# A two-helix minibinder against a DUF302 protein

The starting design was a 64-residue minibinder that laid an N-terminal loop and two helices against its target, a DUF302 domain-containing protein from Bacillales. Nothing here was measured experimentally; all structures and binding effects were computational predictions.

Target sequence: MFDYTKETVKSREEAIHSLKDELAGVKFGVLWELDMTDTLQQKGQDFDKPITILEVCNPAAAAEVLKQNMRIGYLLPCKVAVYEEDGTTRIGMPRPTDLLGLTGKEEILPFAGEIEETLKGVIDRAAK

Starting binder sequence: SVFDKDGEFSEAFKKEFYKLQEEAIDIVAKAVGNGFSPEEAIQLFMDLGSLAFMMAAEEQAKNN

In silico complex, binder last:
Amino acid sequence: MFDYTKETVKSREEAIHSLKDELAGVKFGVLWELDMTDTLQQKGQDFDKPITILEVCNPAAAAEVLKQNMRIGYLLPCKVAVYEEDGTTRIGMPRPTDLLGLTGKEEILPFAGEIEETLKGVIDRAAK
Amino acid sequence: SVFDKDGEFSEAFKKEFYKLQEEAIDIVAKAVGNGFSPEEAIQLFMDLGSLAFMMAAEEQAKNN
Repeated sequence: MFDYTKETVKSREEAIHSLKDELAGVKFGVLWELDMTDTLQQKGQDFDKPITILEVCNPAAAAEVLKQNMRIGYLLPCKVAVYEEDGTTRIGMPRPTDLLGLTGKEEILPFAGEIEETLKGVIDRAAK
Repeated sequence: SVFDKDGEFSEAFKKEFYKLQEEAIDIVAKAVGNGFSPEEAIQLFMDLGSLAFMMAAEEQAKNN
């Protein structure tokens, strides 16, 4: 499955706060946080889907992946979306193993799997 | 350099990455104005974020 997505009874705002706390606990920093809804509205667009996108990265993990192939950087940083749909908040990400598998570099897949299991845990705990 | 002495992303890398992310938002806003669905716009931003990351890393590698 391409993505890993969990539903939560938390509000989008509460889910984002929990997500940031859990990311810090596993040494992932937030490089960029974007309230896409507000930002596009400020730029004059008719866009009202409630969604926030976080771009997150563990610098040590990024360094190891980039040492294998700089083009793998096209798949960095990891992206997590927190959005509302039909009154339900969802936290989702594209799976690193699927994204990094697109490179054909099988030697990095165990490493991508470690990142993916870490981020699945982050999402699970943030969604609780 | 992409990383500072502590192994964190350097301020120089972050500055370049943030600049490119702001440019990506302008592209996404234009795409929405041209009829991209919300799902398409979000995917475009995530793809442009990956490109911004690579471009920032390449720029900082040249300054090593």

From the binder's loop, Phe3 and Phe9 settled around target Pro59. Helix 1 ran across target Leu31 and Trp32 toward Lys43, which formed a salt bridge with binder Asp26. Helix 2 stretched from a hydrophobic patch at target Phe47, Ile51 and Ile53 to the region of Tyr74, Pro77 and Lys79.

Each variant was made from, and compared with, the best design so far, called the reference. The starting design held that role first.

## Helix 2 at target Lys79

With asparagine in place of binder Ser50, predicted binding was greatly enhanced. Serine had hydrogen-bonded to target Lys79 and the backbone of Tyr74, while also resting against that tyrosine. Asparagine kept the Lys79 bond and lay against target Leu75 instead. Its longer amide side chain may have reached this polar site more comfortably, although contacts shifted elsewhere too: binder Phe3 gained target Ala62 and Leu66, while binder Phe45 lost target Trp32 and Met36. This variant became the reference.

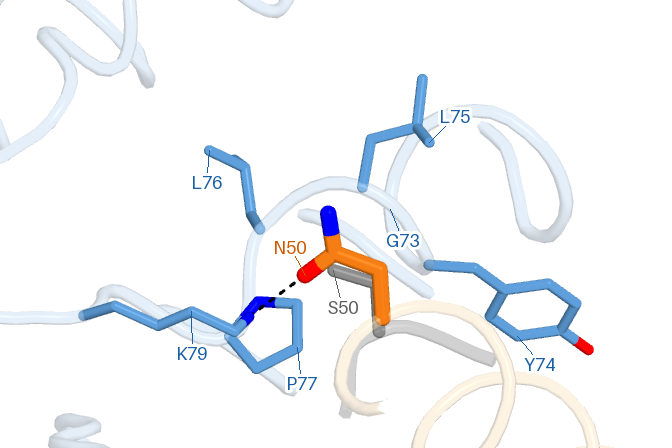
Asparagine (orange) in place of binder Ser50 (gray), with target residues including Tyr74, Leu75 and Lys79 in blue. Here and below, any dashes link polar atoms that lie close in one sampled model; the discussion ignores those that don't recur across predictions.

## Around target Pro59 and Trp32

The variant with leucine in place of binder Phe3 and histidine in place of Met46 was modelled as a far weaker binder, and no reliable placement on the target emerged. Phe3 had covered target Pro59, Ala62, Ala63 and Leu66, and Met46 had lain against target Met1, Phe2, Lys79 and Pro94. Leucine offers less surface than phenylalanine, and histidine is more polar and less flexible than methionine, so either could have spoiled the fit.

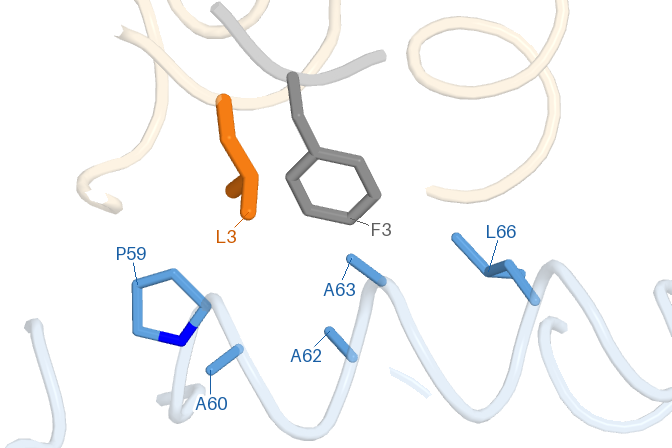
Leucine in place of binder Phe3, near target Pro59, Ala62, Ala63 and Leu66.

Next came arginine in place of binder Phe9 and phenylalanine in place of Tyr18. The prediction was much weaker binding, with no dependable bound arrangement. Arginine brought a charge to where Phe9 had nestled among target Leu31, Cys57, Pro59 and Ala62. The other replacement removed the hydroxyl from a tyrosine that had hydrogen-bonded to the backbone of target Leu31. A charge in a nonpolar patch seemed the likelier problem, but the two were not separated.

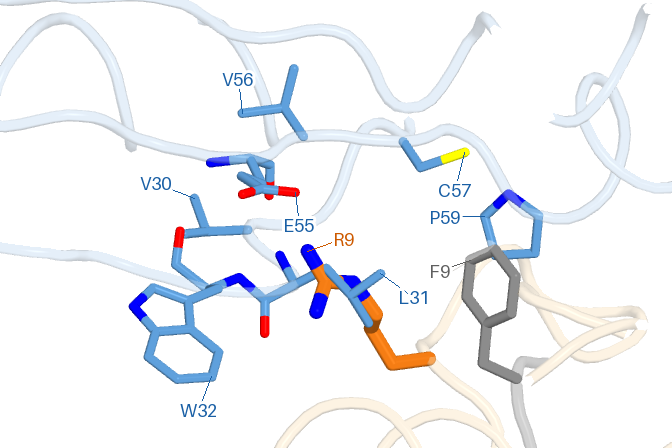
Arginine in place of binder Phe9, overlaid on the reference pose near target Leu31, Cys57 and Pro59.

With tryptophan in place of binder Gln21, computed binding was reduced. Glutamine had leaned on target Trp32 and hydrogen-bonded to Glu55. The new ring touched both, and target Leu34 as well, but the hydrogen bond was gone. Extra packing apparently did not make up for depriving a carboxylate of its polar partner.

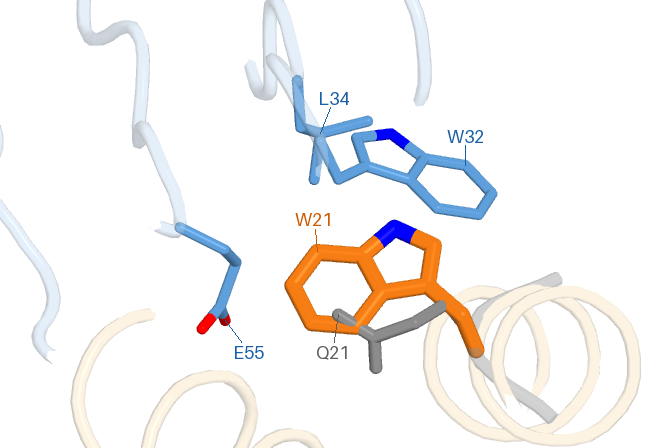
Tryptophan in place of binder Gln21, beside target Trp32, Leu34 and Glu55.

## The helix ends and the binder's loop

The variant with glutamate in place of binder Asn34 was modelled as a stronger binder and became the reference. Neither residue, at the end of helix 1, made lasting contact with the target, so the contacts did not explain the gain.

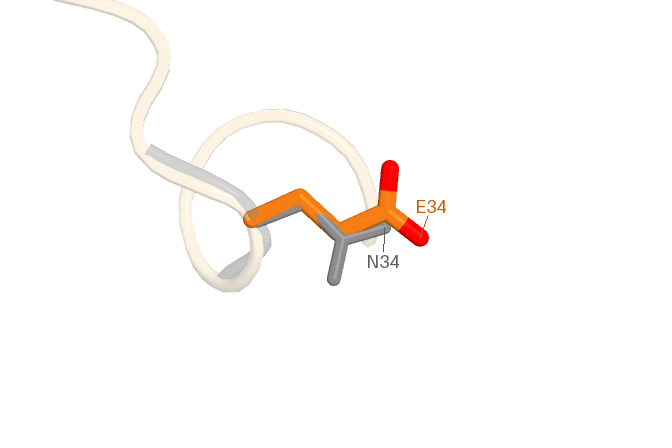
Glutamate in place of binder Asn34, with no target residue close enough to draw.

For alanine in place of binder Gln60, the prediction was essentially unchanged binding. Neither side chain engaged the target from this spot late in helix 2. Binder Phe53 picked up a contact with target Leu66 to no evident benefit, and the reference stood.

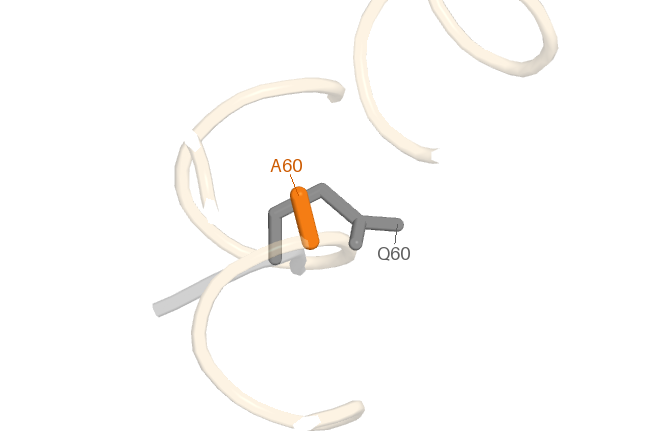
Alanine in place of binder Gln60, with no target residue in drawing range.

With glutamine in place of binder Phe9 and aspartate in place of Ala57, predicted binding fell sharply, and the binder's position became uncertain. Ala57 had only grazed target Met70, whereas Phe9 had occupied the patch around target Leu31 and Pro59. Both polar replacements of Phe9 had now accompanied large losses, suggesting a need for a hydrophobic side chain there, though the aspartate may also have contributed.

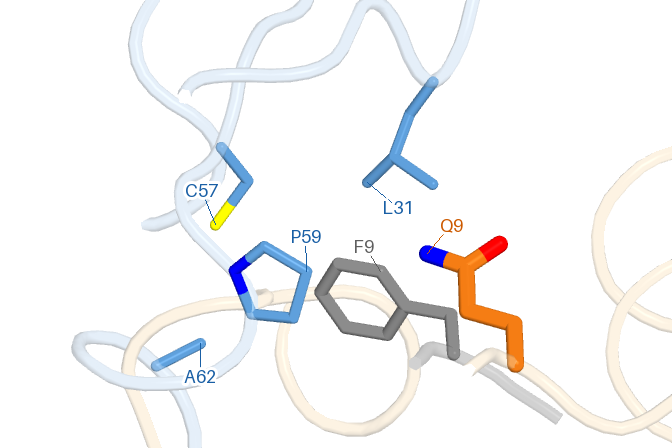
Glutamine in place of binder Phe9, overlaid on the reference pose near target Leu31, Cys57, Pro59 and Ala62.

## Helix 1 from target Trp32 to Lys43

The variant with valine in place of binder Ile25 seemed no different in predicted binding and was not kept. Valine, also branched and hydrophobic but one carbon smaller, still reached target Leu34 and Lys43, which probably explained the tolerance.

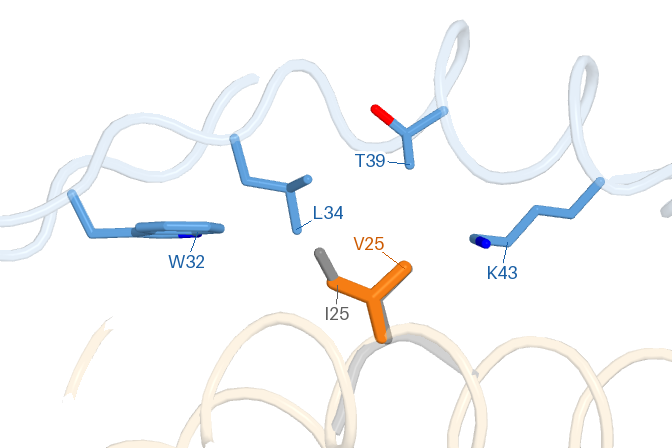
Valine in place of binder Ile25, among target Trp32, Leu34, Thr39 and Lys43.

Asparagine in place of binder Tyr18 was then paired with alanine in place of Gln60. The prediction was enhanced binding, and both passed into the reference. Asn18 still touched target Trp32 but lacked tyrosine's hydrogen bond to the Leu31 backbone, and Ala60 made no steady contact. Elsewhere, binder Phe13 met target Leu31, binder Phe45 met target Glu55, and the backbone of binder Met46 hydrogen-bonded to target Lys79, while binder Phe17 and Glu39 lost target Pro77 and Met1, respectively. Since Ala60 alone had been neutral, the gain probably depended on Asn18, perhaps because a smaller residue let the binder settle differently.

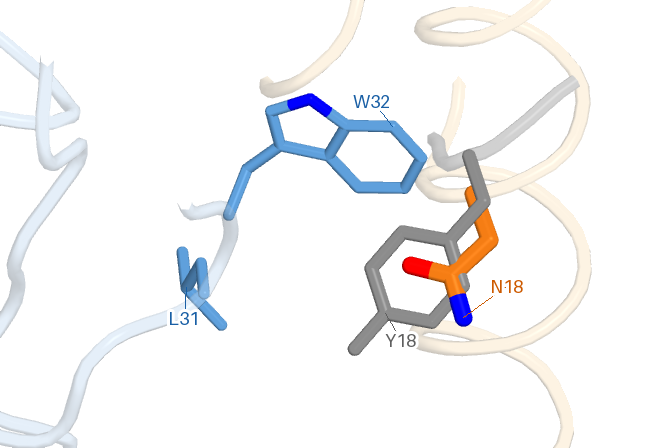
Asparagine in place of binder Tyr18, beside target Leu31 and Trp32.

With asparagine in place of binder Val28, expected binding was greatly reduced, and no trustworthy complex was obtained. Valine had sat against target Leu40. An amide pressed against leucine would give up hydrogen bonds to water and receive none in return, a plausible reason why so small a contact mattered so much.

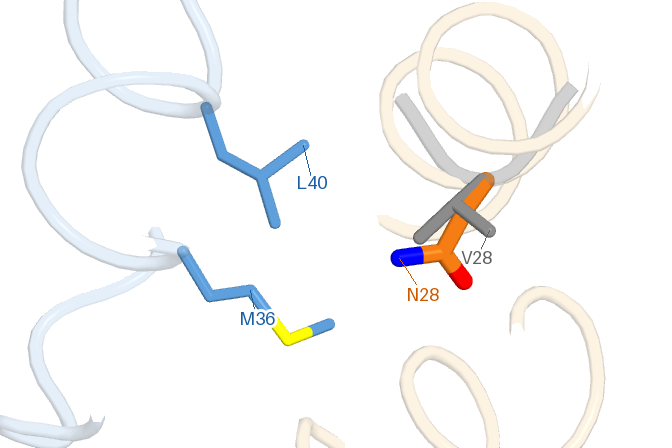
Asparagine in place of binder Val28, overlaid on the reference pose near target Met36 and Leu40.

The variant with isoleucine in place of binder Glu22 was modelled as binding about equally well and was not carried forward. Both side chains rested on target Trp32, suggesting that this contact neither required a charge nor rewarded more hydrophobic character.

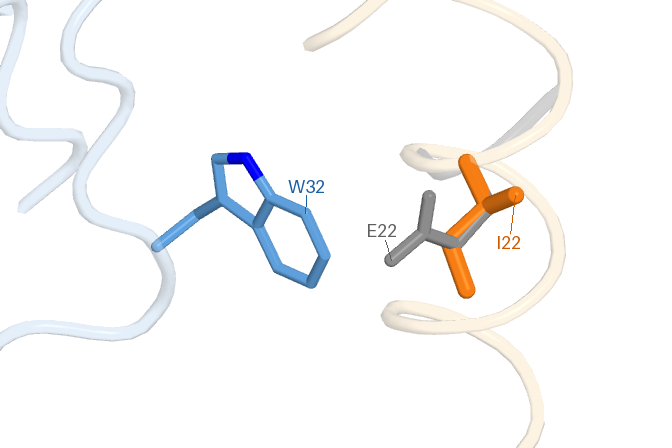
Isoleucine in place of binder Glu22, beside target Trp32.

## The patches at target Phe47 and Pro77

For leucine in place of binder Ile42 together with tyrosine in place of Phe53, the prediction was far weaker binding, and the binder could not be placed with confidence. Ile42 had fitted among target Met1, Met36, Phe47, Lys49 and Ile51, and Phe53 among target Leu31, Cys57, Leu76 and Pro77. Altered branching at the first site or an added hydroxyl at the second could have disturbed these largely nonpolar contacts.

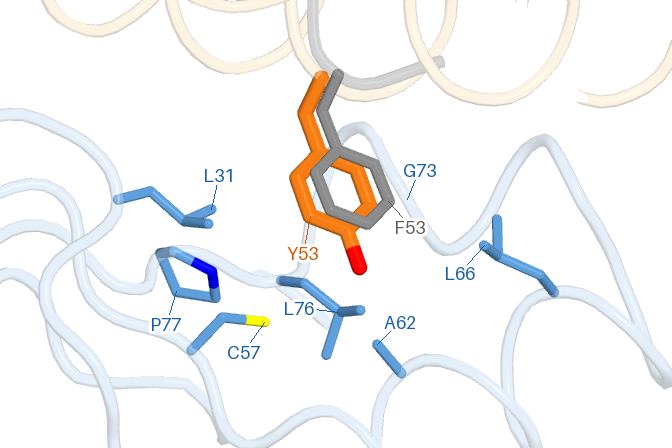
Tyrosine in place of binder Phe53, near target Leu31, Cys57, Leu76 and Pro77.

With leucine in place of binder Ile42 on its own, computed binding was greatly reduced. Leucine kept target Ile51 and reached Ile53, but lost Met1, Met36, Phe47 and Lys49. The backbone bond from binder Met46 to target Lys79 also disappeared. Because leucine and isoleucine are isomers, the site appeared to select for shape. This replacement was enough to cause a large loss, which left the effect of Tyr53 in the previous variant unresolved.

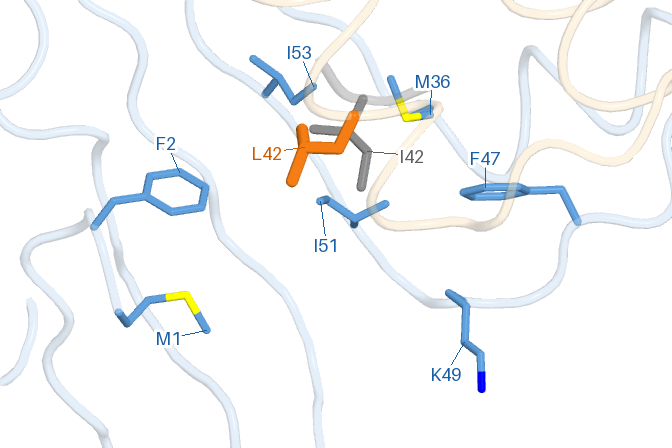
Leucine in place of binder Ile42, near target Met1, Met36, Phe47, Ile51 and Ile53.

The variant with serine in place of binder Gly33 and leucine in place of Phe53 was modelled as a much weaker binder. Serine preserved the backbone hydrogen bond to target Gln45, but Leu53 retained only target Pro77 from the ring's former neighbours. Among other shifts, binder Gln21 lost its bond to target Glu55. The contacts pointed to an underfilled site at position 53, without ruling out a cost from serine.

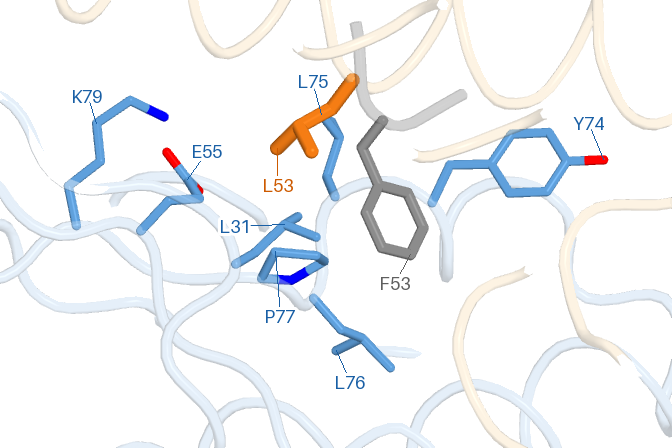
Leucine in place of binder Phe53, near target Leu31, Leu76 and Pro77.

## The outer and inner faces of the helices

Next came glutamate in place of both Lys30 and Met55 of the binder. The prediction was little change in binding, and the reference stayed. Neither position held a target contact before or after, which may be why the added negative charge was tolerated.

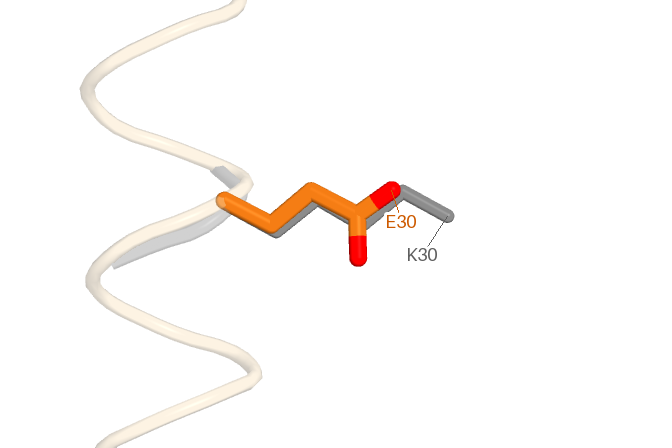
Glutamate in place of binder Lys30, with no target residue near enough to show.

With proline in place of binder Ile25, predicted binding was reduced. In this reference, isoleucine had touched target Trp32, Leu34 and Lys43; proline touched Thr39 and Lys43. Proline lacks the backbone NH that normally supports a helix, so distortion of helix 1, along with the lost hydrophobic contacts, could explain why it fared worse than valine had.

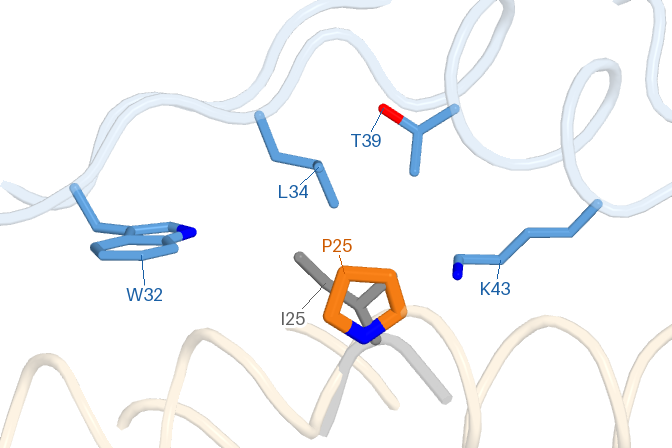
Proline in place of binder Ile25, among target Trp32, Leu34, Thr39 and Lys43.

The variant with leucine in place of binder Val32 and valine in place of Asn50 was modelled as a far weaker binder. Leu32 added target Leu40 and Phe47 to the existing Gln45 contact. Val50 lay against target Tyr74 but could not make asparagine's hydrogen bonds to that residue's backbone and to Lys79. Losing those bonds was a plausible cause, though crowding by the larger leucine could not be excluded.

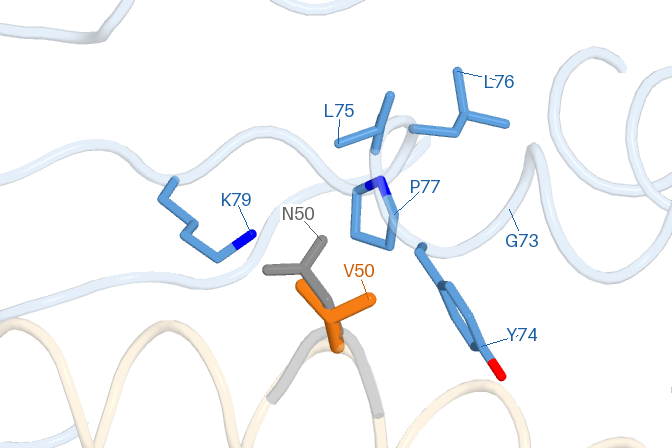
Valine in place of binder Asn50, near target Tyr74, Leu75 and Lys79.

## The interface as a whole

The best design overall carried asparagine in place of Ser50, glutamate in place of Asn34, asparagine in place of Tyr18 and alanine in place of Gln60. It was predicted to bind far better than the starting design, with a confidently modelled interface.

Final binder sequence: SVFDKDGEFSEAFKKEFNKLQEEAIDIVAKAVGEGFSPEEAIQLFMDLGNLAFMMAAEEAAKNN

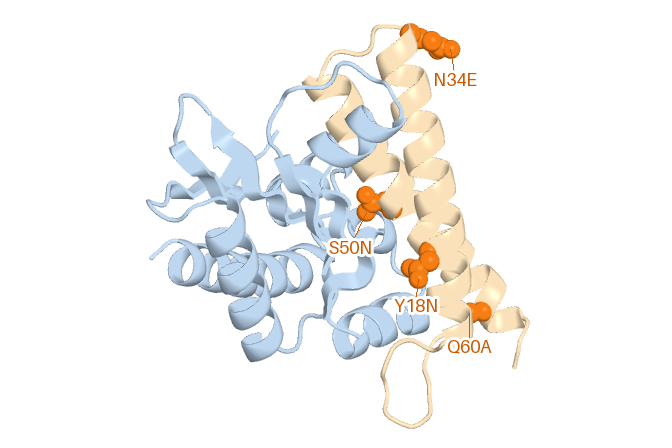
The whole final complex, with the target pale blue, the binder pale orange and the side chains that differ from the start as orange spheres.

The predictions favored closely fitted hydrophobic side chains. The clearest cases were isoleucine at binder position 42, against target Phe47 and Ile51, and valine at 28, against target Leu40. Phenylalanines at 3 and 9 around target Pro59, methionine at 46 near target Pro94 and phenylalanine at 53 by target Pro77 also appeared to carry the interface, although that evidence came from paired replacements. Either isoleucine or valine served at 25.

Between these contacts, the predictions favored amides: asparagine at binder position 50 for target Lys79 and the Tyr74 backbone, glutamine at 21 for target Glu55, and probably asparagine at 18 beside target Trp32. Glutamate was preferred at binder position 34 for no visible reason, while 22, 30, 55 and 60 tolerated the replacements tried. The changes to avoid, on these predictions, were putting polar groups into the hydrophobic patches, reshaping or shrinking the side chains that fitted them most closely, placing proline within helix 1, and trading the hydrogen bonds at 21 or 50 for nonpolar contact.